User: The target is a BTB domain-containing protein from Triticum aestivum.

Target sequence: MAEPDTMDHRVRMDDIHAHVFRSVLDFIYTDELPEHLGNTTTMAWGMLAVADRFGLERMKAMCENILCEHVTAKNVVGTLKLADRHLCQGLKDFCMEHISQPHVLKEVVETKGFKDLKTTCPSLLEEIIIKISKLSSSDG

Starting nanobody, numbered sequentially along the chain: EVQLQASGGGLVQAGGSLRLSCAASRSVSSMYLLGWYRQAPGKQRELVASILSPDFTYYPDSVKGRFAISRDNAENTVYLQMNSLKPEDTAVYYCNTLDSSLRAFWGQGTQVTVSS

Predicted complex (target, then binder):
């Protein structure tokens, strides 16, 4: 009888979900986020979603700030979709501004998240195209 | 620097079709955004079609299903096919591009007039 080697993935996913729930519970009792929150985007995404669901507006705002600090070309589309879903307008605007930078846009259009937008969230794809188009129509 | 030459405008009856062309002095395949805008007298310039590289297209609801943007990389030309034209489509039409540094280049406009 041997321990299954394939449990690593399930343990990691369960561990992430448990970390999110523990961090939310800690916030409810202490009104503070952990010092090392956001070492991964997945954790901050999870906490934002839970904070929105339970009406924890201060935690939601703190998660938005952390996500702004850690936005990258690789995660910005996922973060944008989350911000749109949870009505985080400040985070959404930040993601849109980040995507509008030339070096970021070049990388973003090659990501799977961006390529999938036409099917997963076509309205956000349209917003991105409109945002980029406004750069072309701005006059001094 | 990119120079753009828009052409193909004219007078057309309502329900008709028109194809606008925009010839570019440099490769359109290297541009991040290719777009068509229009401006009627007394109104703000509005986007009517765009391609974000590589092939993500956008149309506002006012023209969706009637207008189609396309490009011919071999001819360095951007097209706007306009079908089922209405009098409210009457405007000066402009093409533009954004290069990879997001610098904007505009063509001269071409007049489209749709009569009833």
């Amino acid at each position: 009888m041997a321990e299954p080697d394939t449990m690593d993935h399930r343990v990691r996913m369960d561990d992430i979900h448990a970390h999110v729930f523990r961090s939310v519970l800690d916030f409810i009792y202490t009104d503070e986020l952990p010092e090392h929150l956001g070492n991964t985007t997945t954790m901050a995404w999870g906490m934002l979603a839970v904070a929105d669901r339970f009406g924890l507006e201060r935690m939601k705002a703190m998660c938005e700030n952390i996500l702004c600090e850690h936005v990258t070309a690789k995660n910005v589309v996922g973060t944008l979709k989350l911000a749109d879903r949870h009505l985080c307008q400040g985070l959404k605007d930040f993601c849109m501004e980040h995507i509008s930078q030339p070096h970021v846009l070049k990388e973003v259009v090659e990501t799977k998240g961006f390529k999938d937008l036409k099917t997963t969230c076509p309205s956000l794809l349209e917003e991105i195209i409109i945002k980029i188009s406004k750069l072309s129509s701005s006059d001094g | 620097e990119v120079q753009l030459q828009a052409s193909g405008g004219g007078l057309v009856q309502a329900g008709g079709s028109l194809r606008l062309s925009c010839a570019a002095s440099r490769s359109v395949s290297s541009m991040y955004l290719l777009g068509w805008y229009r401006q009627a007298p007394g109104k703000q310039r509005e986007l009517v079609a765009s391609i974000l590289s590589p092939d993500f297209t956008y149309y506002p609801d006012s023209v969706k299903g009637r207008f189609a943007i396309s490009r011919d990389n071999a001819e360095n030309t951007v097209y706007l096919q306009m079908n089922s034209l209405k009098p409210e489509d009457t405007a000066v039409y402009y093409c533009n591009t954004l290069d990879s540094s997001l610098r904007a280049f505009w063509g001269q406009g071409t007049q489209v007039t749709v009569s009833s």

Model: All structures and binding effects here come from computation, not measurement.

User: The binder's Y58, in CDR2, lies against the target's E126, I129 and I130. If we change Y to R at position 58, should we expect improvement?

Model: No, expect a steep decline. The variant cannot be placed reliably on the target. Arginine could pair with E126, but it probably cannot replace the ring's cover over two isoleucines.

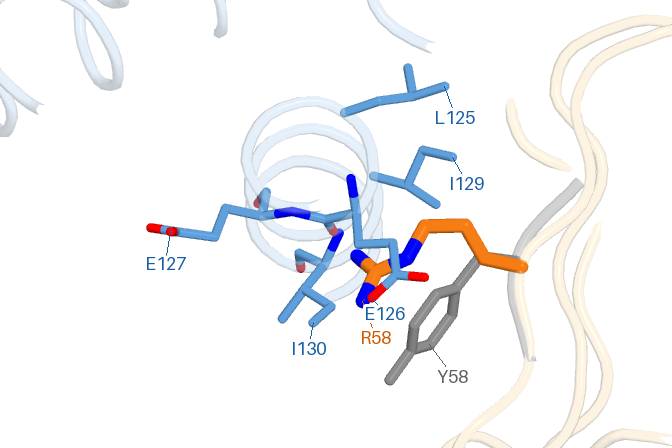
Y to R at position 58, overlaid on the earlier pose near E126, I129 and I130, with the old side chain gray, the new orange and target residues blue. Here and below, any dashes link polar atoms that lie close in one sampled model; the text follows the consensus of the predictions, so the two can differ.

User: S100, in CDR3, grazes the target's P102. My colleague thinks S to E at position 100 weakens binding. Is that true?

Model: No, predicted binding is stronger, and this variant becomes the incumbent. E100 also just brushes P102, so contacts do not explain the gain. A longer-range charge effect is possible.

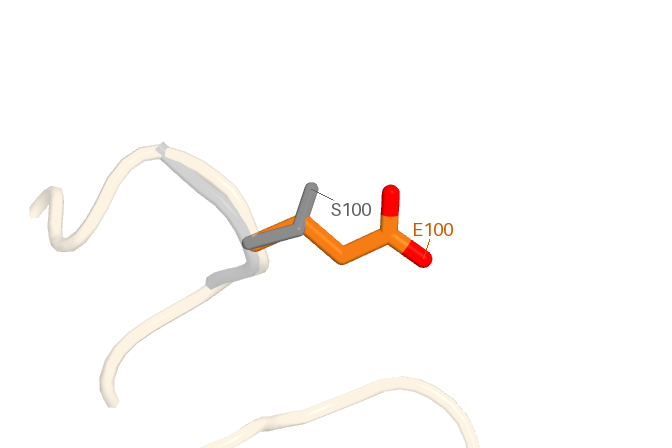
S to E at position 100, with no target residue close enough to draw.

User: What would you anticipate from E to R at position 100, replacing that glutamate at the edge of the target's P102?

Model: A predicted decline. R100 stays marginal, while the binder's L98 loses the target's I132. This position may prefer negative charge to positive.

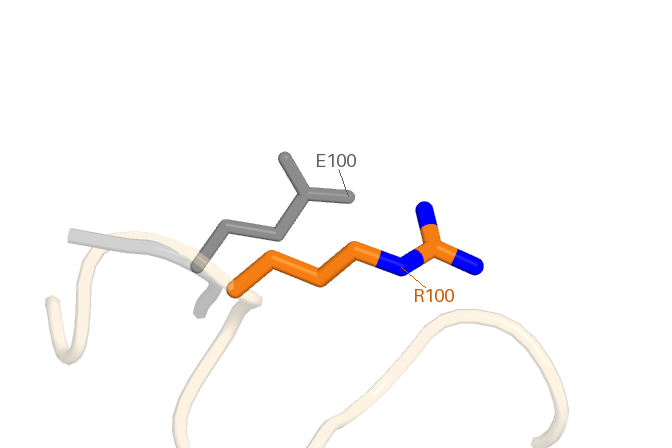
E to R at position 100, with no target residue near enough to show.

User: Y32, in CDR1, rests on the target's L105 and K106. Should Y to S at position 32 help?

Model: Yes, expect a large improvement, making this the incumbent, with E100 retained. S32 has no lasting target contact, but the binder's S50 gains a hydrogen bond to S133 and its L102 reaches L105. The binder's Y37 loses its hydrogen bond to S136, and W106 leaves S137. Removing the bulky ring may let the neighboring loops settle better.

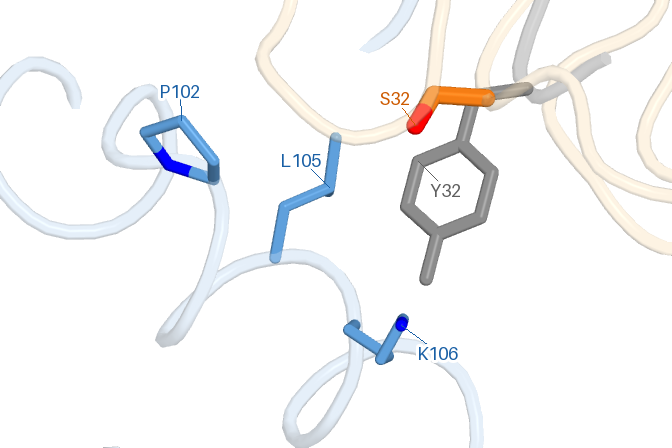
Y to S at position 32, beside the target's P102, L105 and K106.

User: L98, in CDR3, sits against the target's I132, L135 and S136. Is my colleague right that L to Q at position 98 binds more poorly?

Model: Yes, far more poorly in the prediction. Q98 hydrogen-bonds to S136 and the backbone of I132, but the binder's S50 loses its bond to S133 and its L102 loses L135. The new polar bonds apparently cannot repay the lost hydrophobic packing.

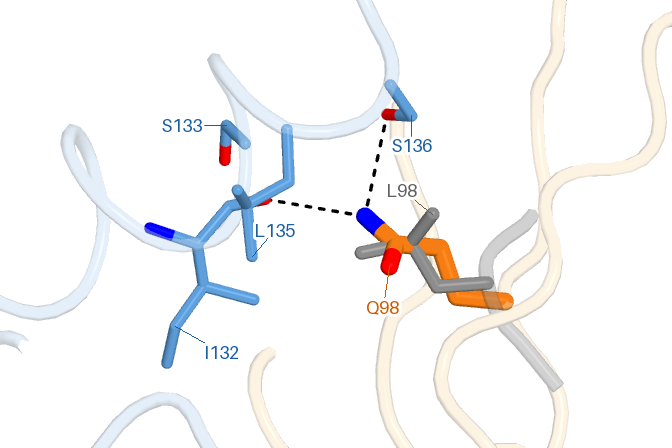
L to Q at position 98, with the target's I132, S133, L135 and S136.

User: F56, in CDR2, contacts the target's F114, K115 and L125. What would F to K at position 56 do?

Model: Expect a severe decline, with no dependable binding arrangement. Lysine likely sacrifices the ring's fit against F114 and L125 while bringing positive charge near K115.

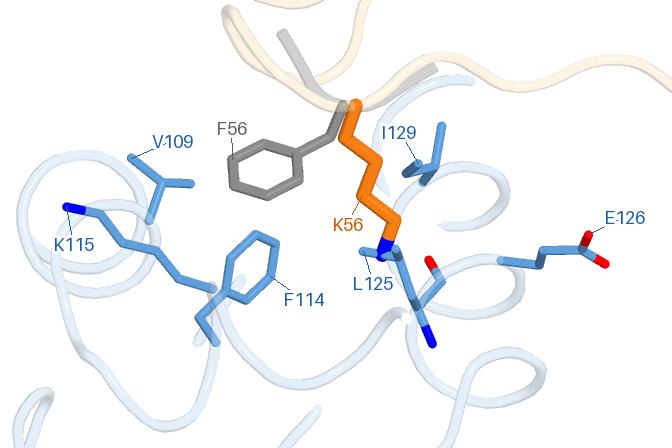
F to K at position 56, overlaid on the earlier pose near F114, K115 and L125.

User: L52, also in CDR2, touches the target's L105 and I129. Should we expect a gain from L to D at position 52?

Model: No, expect a large loss. No convincing complex emerges, probably because burying a carboxylate among hydrophobic side chains strips its water without supplying a partner.

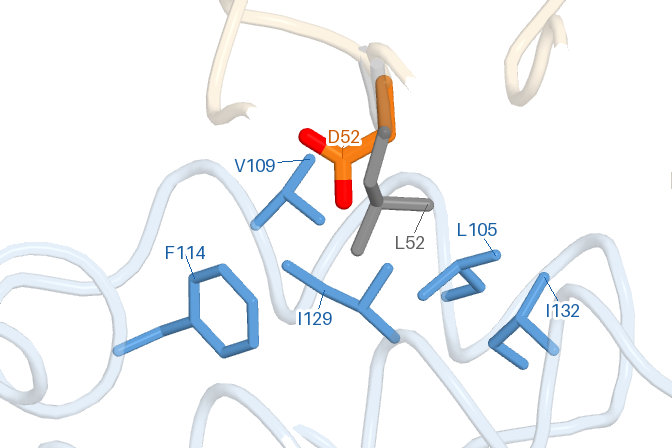
L to D at position 52, overlaid on the earlier pose near L105 and I129.

User: The binder's L102, in CDR3, meets the target's P102, L105 and L135. My colleague expects L to W at position 102 to weaken binding. Do you?

Model: Yes, predicted binding is much poorer, and the placement becomes uncertain. Tryptophan is hydrophobic too, but may be too bulky for this space.

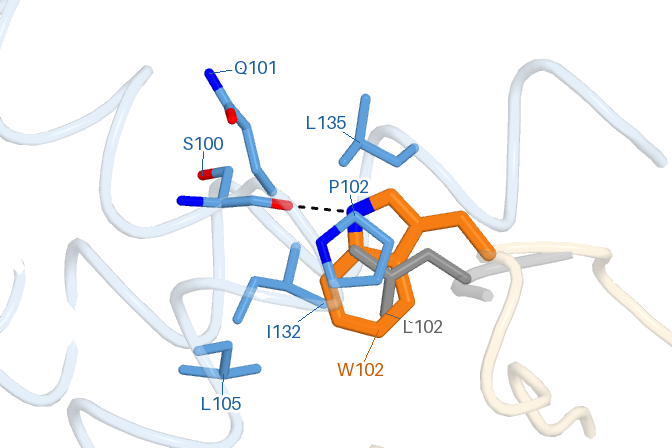
L to W at position 102, near the target's P102, L105 and L135.

User: What about L to R at position 102, replacing the same leucine against P102, L105 and L135?

Model: Expect a sharp decline, again without a trustworthy pose. A long, charged side chain seems ill suited to this nonpolar patch. Both substitutions suggest that leucine's size and character matter.

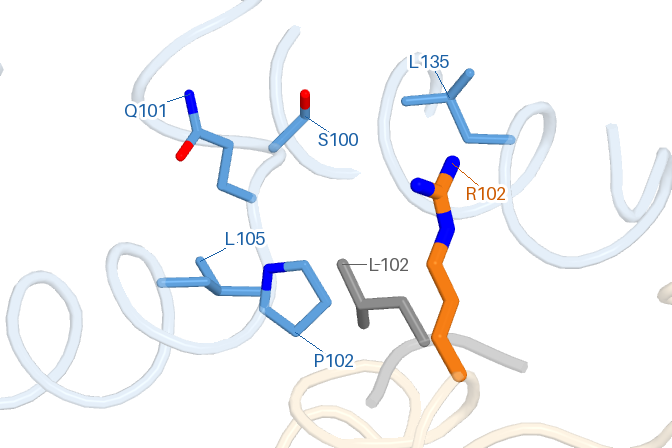
L to R at position 102, with the target's P102, L105 and L135.

User: S53, in CDR2, skims the target's V109. Would S to T at position 53 improve things?

Model: No, expect no meaningful change, so S53 stays. Threonine also only skims V109, so its extra methyl group probably buries little surface.

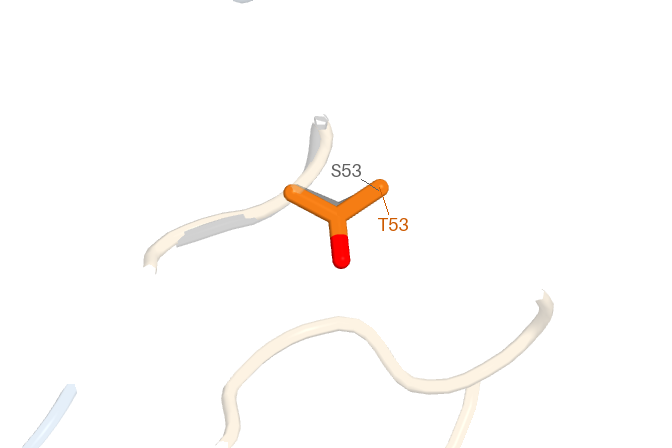
S to T at position 53, with no target residue within drawing range.

User: Back to F56, which lies against the target's F114, K115 and L125. Does F to R at position 56 bind more poorly, as my colleague thinks?

Model: Yes, the predicted loss is large, and no reliable pose appears. Arginine's flat tip can stack on rings, but as with lysine, positive charge seems a poor substitute for phenylalanine here.

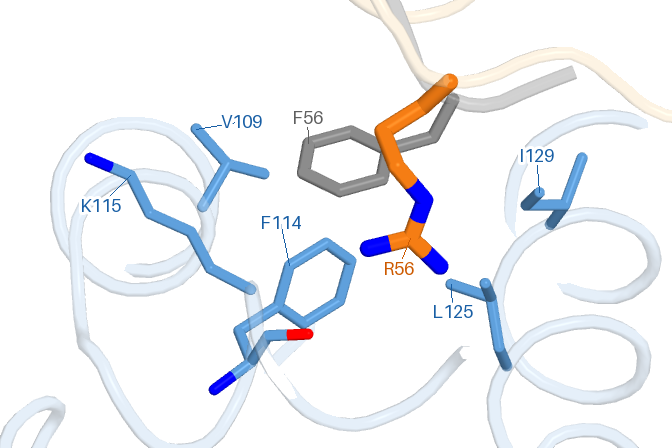
F to R at position 56, overlaid on the earlier pose near F114, K115 and L125.

User: E100 makes only glancing contact with the target's P102. What do you anticipate from E to F at position 100?

Model: A predicted decline. F100 reaches the target's L105, K106 and V109, and its backbone hydrogen-bonds to that of H103. However, the binder's L52 loses L105, L98 loses I132, and K64 loses its salt bridge with E126. The ring may win its contacts by shifting the binder off more valuable ones.

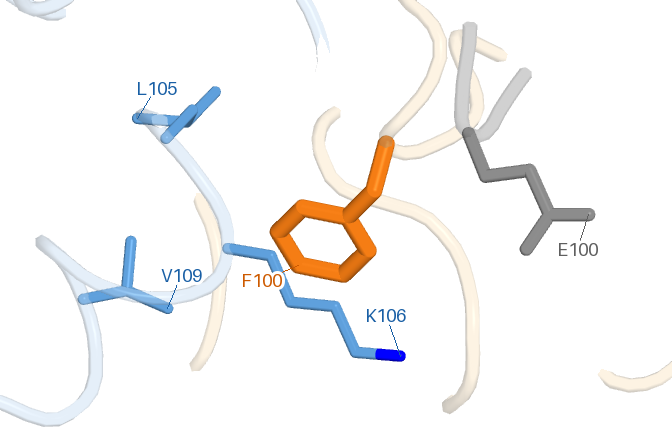
E to F at position 100, beside the target's L105, K106 and V109.

User: S32 has no persistent contact with the target. Should S to E at position 32 improve binding?

Model: No, expect a decline. E32 only brushes the target's L105 and K106, while the binder's L52 loses L105 and L98 loses L135. Together with the tyrosine result, this suggests that larger side chains get in the way.

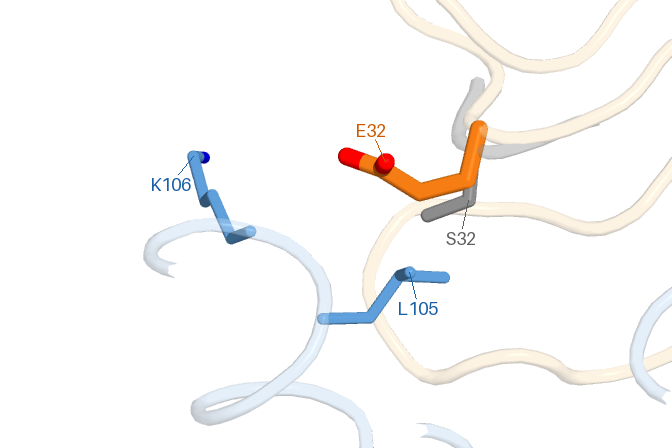
S to E at position 32, near the target's L105 and K106.

User: S50, in CDR2, hydrogen-bonds to the target's S133. My colleague suspects S to R at position 50 is weaker. Is it?

Model: Yes, it is predicted to be much weaker. R50 still bonds to S133, but the binder adopts a different pose. Arginine probably cannot fit the space that serine occupies.

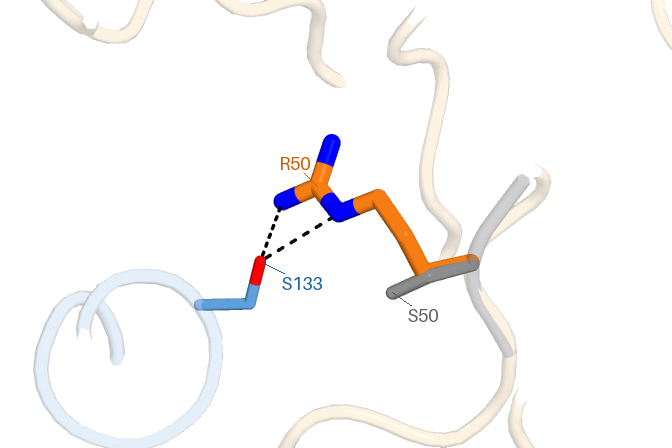
S to R at position 50, with the old binder overlaid on the new pose and the target's S133 drawn.

User: What would you expect from L to I at position 52, where leucine touches the target's L105 and I129?

Model: Essentially no predicted change, so L52 remains. I52 keeps I129 but loses L105, while the binder's S53 gains packing against V109 and F56 reaches K118. Given the aspartate result, hydrophobicity seems to matter more than exact branching.

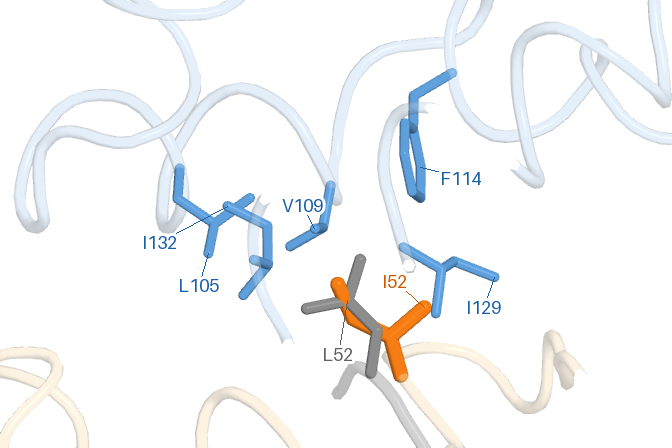
L to I at position 52, among the target's L105, V109, F114, I129 and I132.

User: A104, in CDR3, rests against the target's S136. Would A to T at position 104 be an improvement?

Model: No, expect a decline. T104 still touches S136, and the binder's Y37 regains its hydrogen bond there. The contacts do not explain the loss, though a branched side chain may crowd the site.

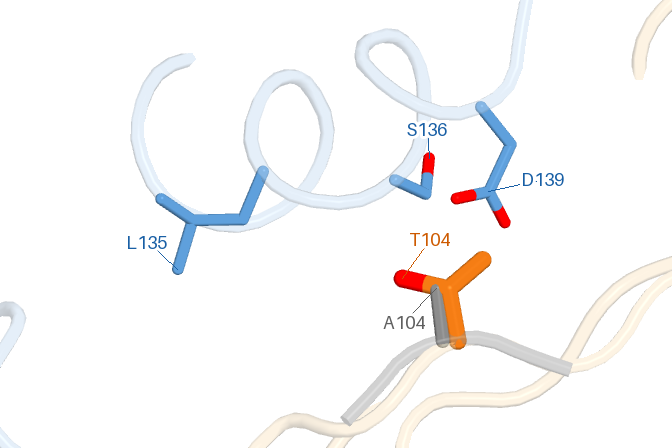
A to T at position 104, near the target's L135, S136 and D139.

User: My colleague thinks A to S at position 104, replacing that alanine against S136, gives poorer binding. Is that so?

Model: No, predicted binding is comparable, and A104 stays. S104 hydrogen-bonds to the backbone of S136 and the binder's Y37 also bonds to that residue, but S50 loses its bond to S133. These effects may cancel, with serine small enough to fit.

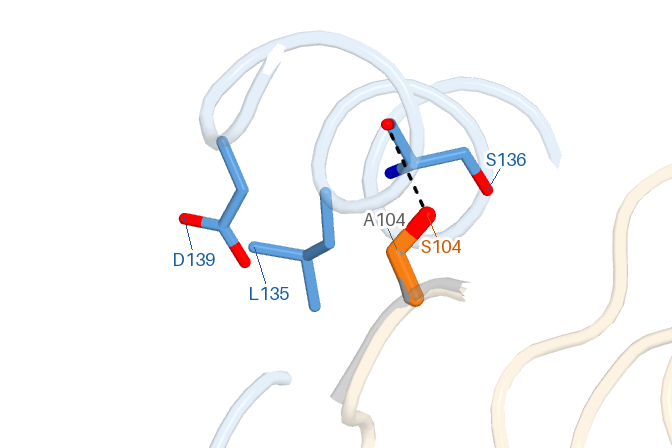
A to S at position 104, with the target's L135, S136 and D139.

User: T57, in CDR2, lightly touches the target's I129. What outcome do you anticipate from T to S at position 57?

Model: Essentially no change in predicted binding, so T57 is kept. S57 makes the same faint contact, suggesting that the methyl group contributes little.

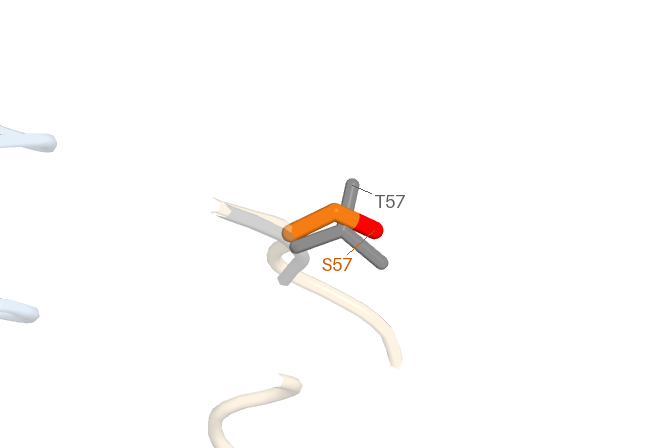
T to S at position 57, with no target residue close enough to appear.

User: Which design comes out best overall?

Model: The incumbent, carrying S to E at position 100 and Y to S at position 32. It is predicted to bind far better than the start, with moderate confidence in the modelled interface.

Its sequence: EVQLQASGGGLVQAGGSLRLSCAASRSVSSMSLLGWYRQAPGKQRELVASILSPDFTYYPDSVKGRFAISRDNAENTVYLQMNSLKPEDTAVYYCNTLDESLRAFWGQGTQVTVSS

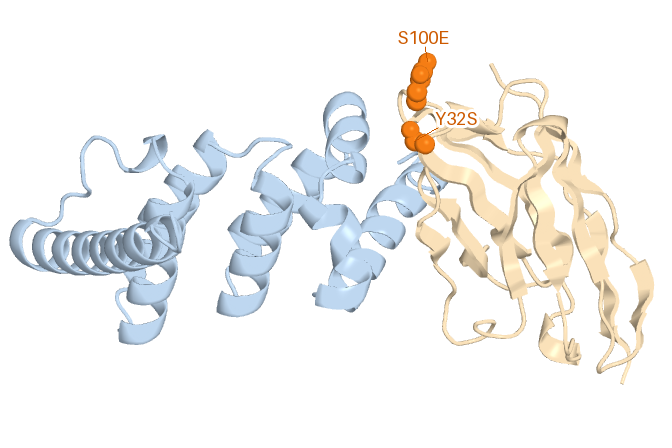
The final complex, with the target pale blue, the binder pale orange and the changed side chains as orange spheres.

User: What does this target want from a binder?

Model: The predictions favor well-fitted hydrophobic side chains on a largely helical surface. In CDR2, keep aromatic F56 against the target's F114 and L125, Y58 over I129 and I130, and leucine or isoleucine at position 52 against I129. In CDR3, keep L98 against I132 and L135, and L102 against P102, L105 and L135.

Polar contacts accompany this core: the binder's Y37 and S50 bond to S133, N96 and W106 to S136, and K64 pairs with E126. Of these, only position 50 is varied, and it prefers serine to arginine.

The predictions also favor small residues at binder positions 32 and 104 and glutamate at 100, while 53 and 57 accept serine or threonine. Avoid charged or polar replacements in the hydrophobic core, tryptophan at 102, and bulk that gains local contacts at the expense of existing ones.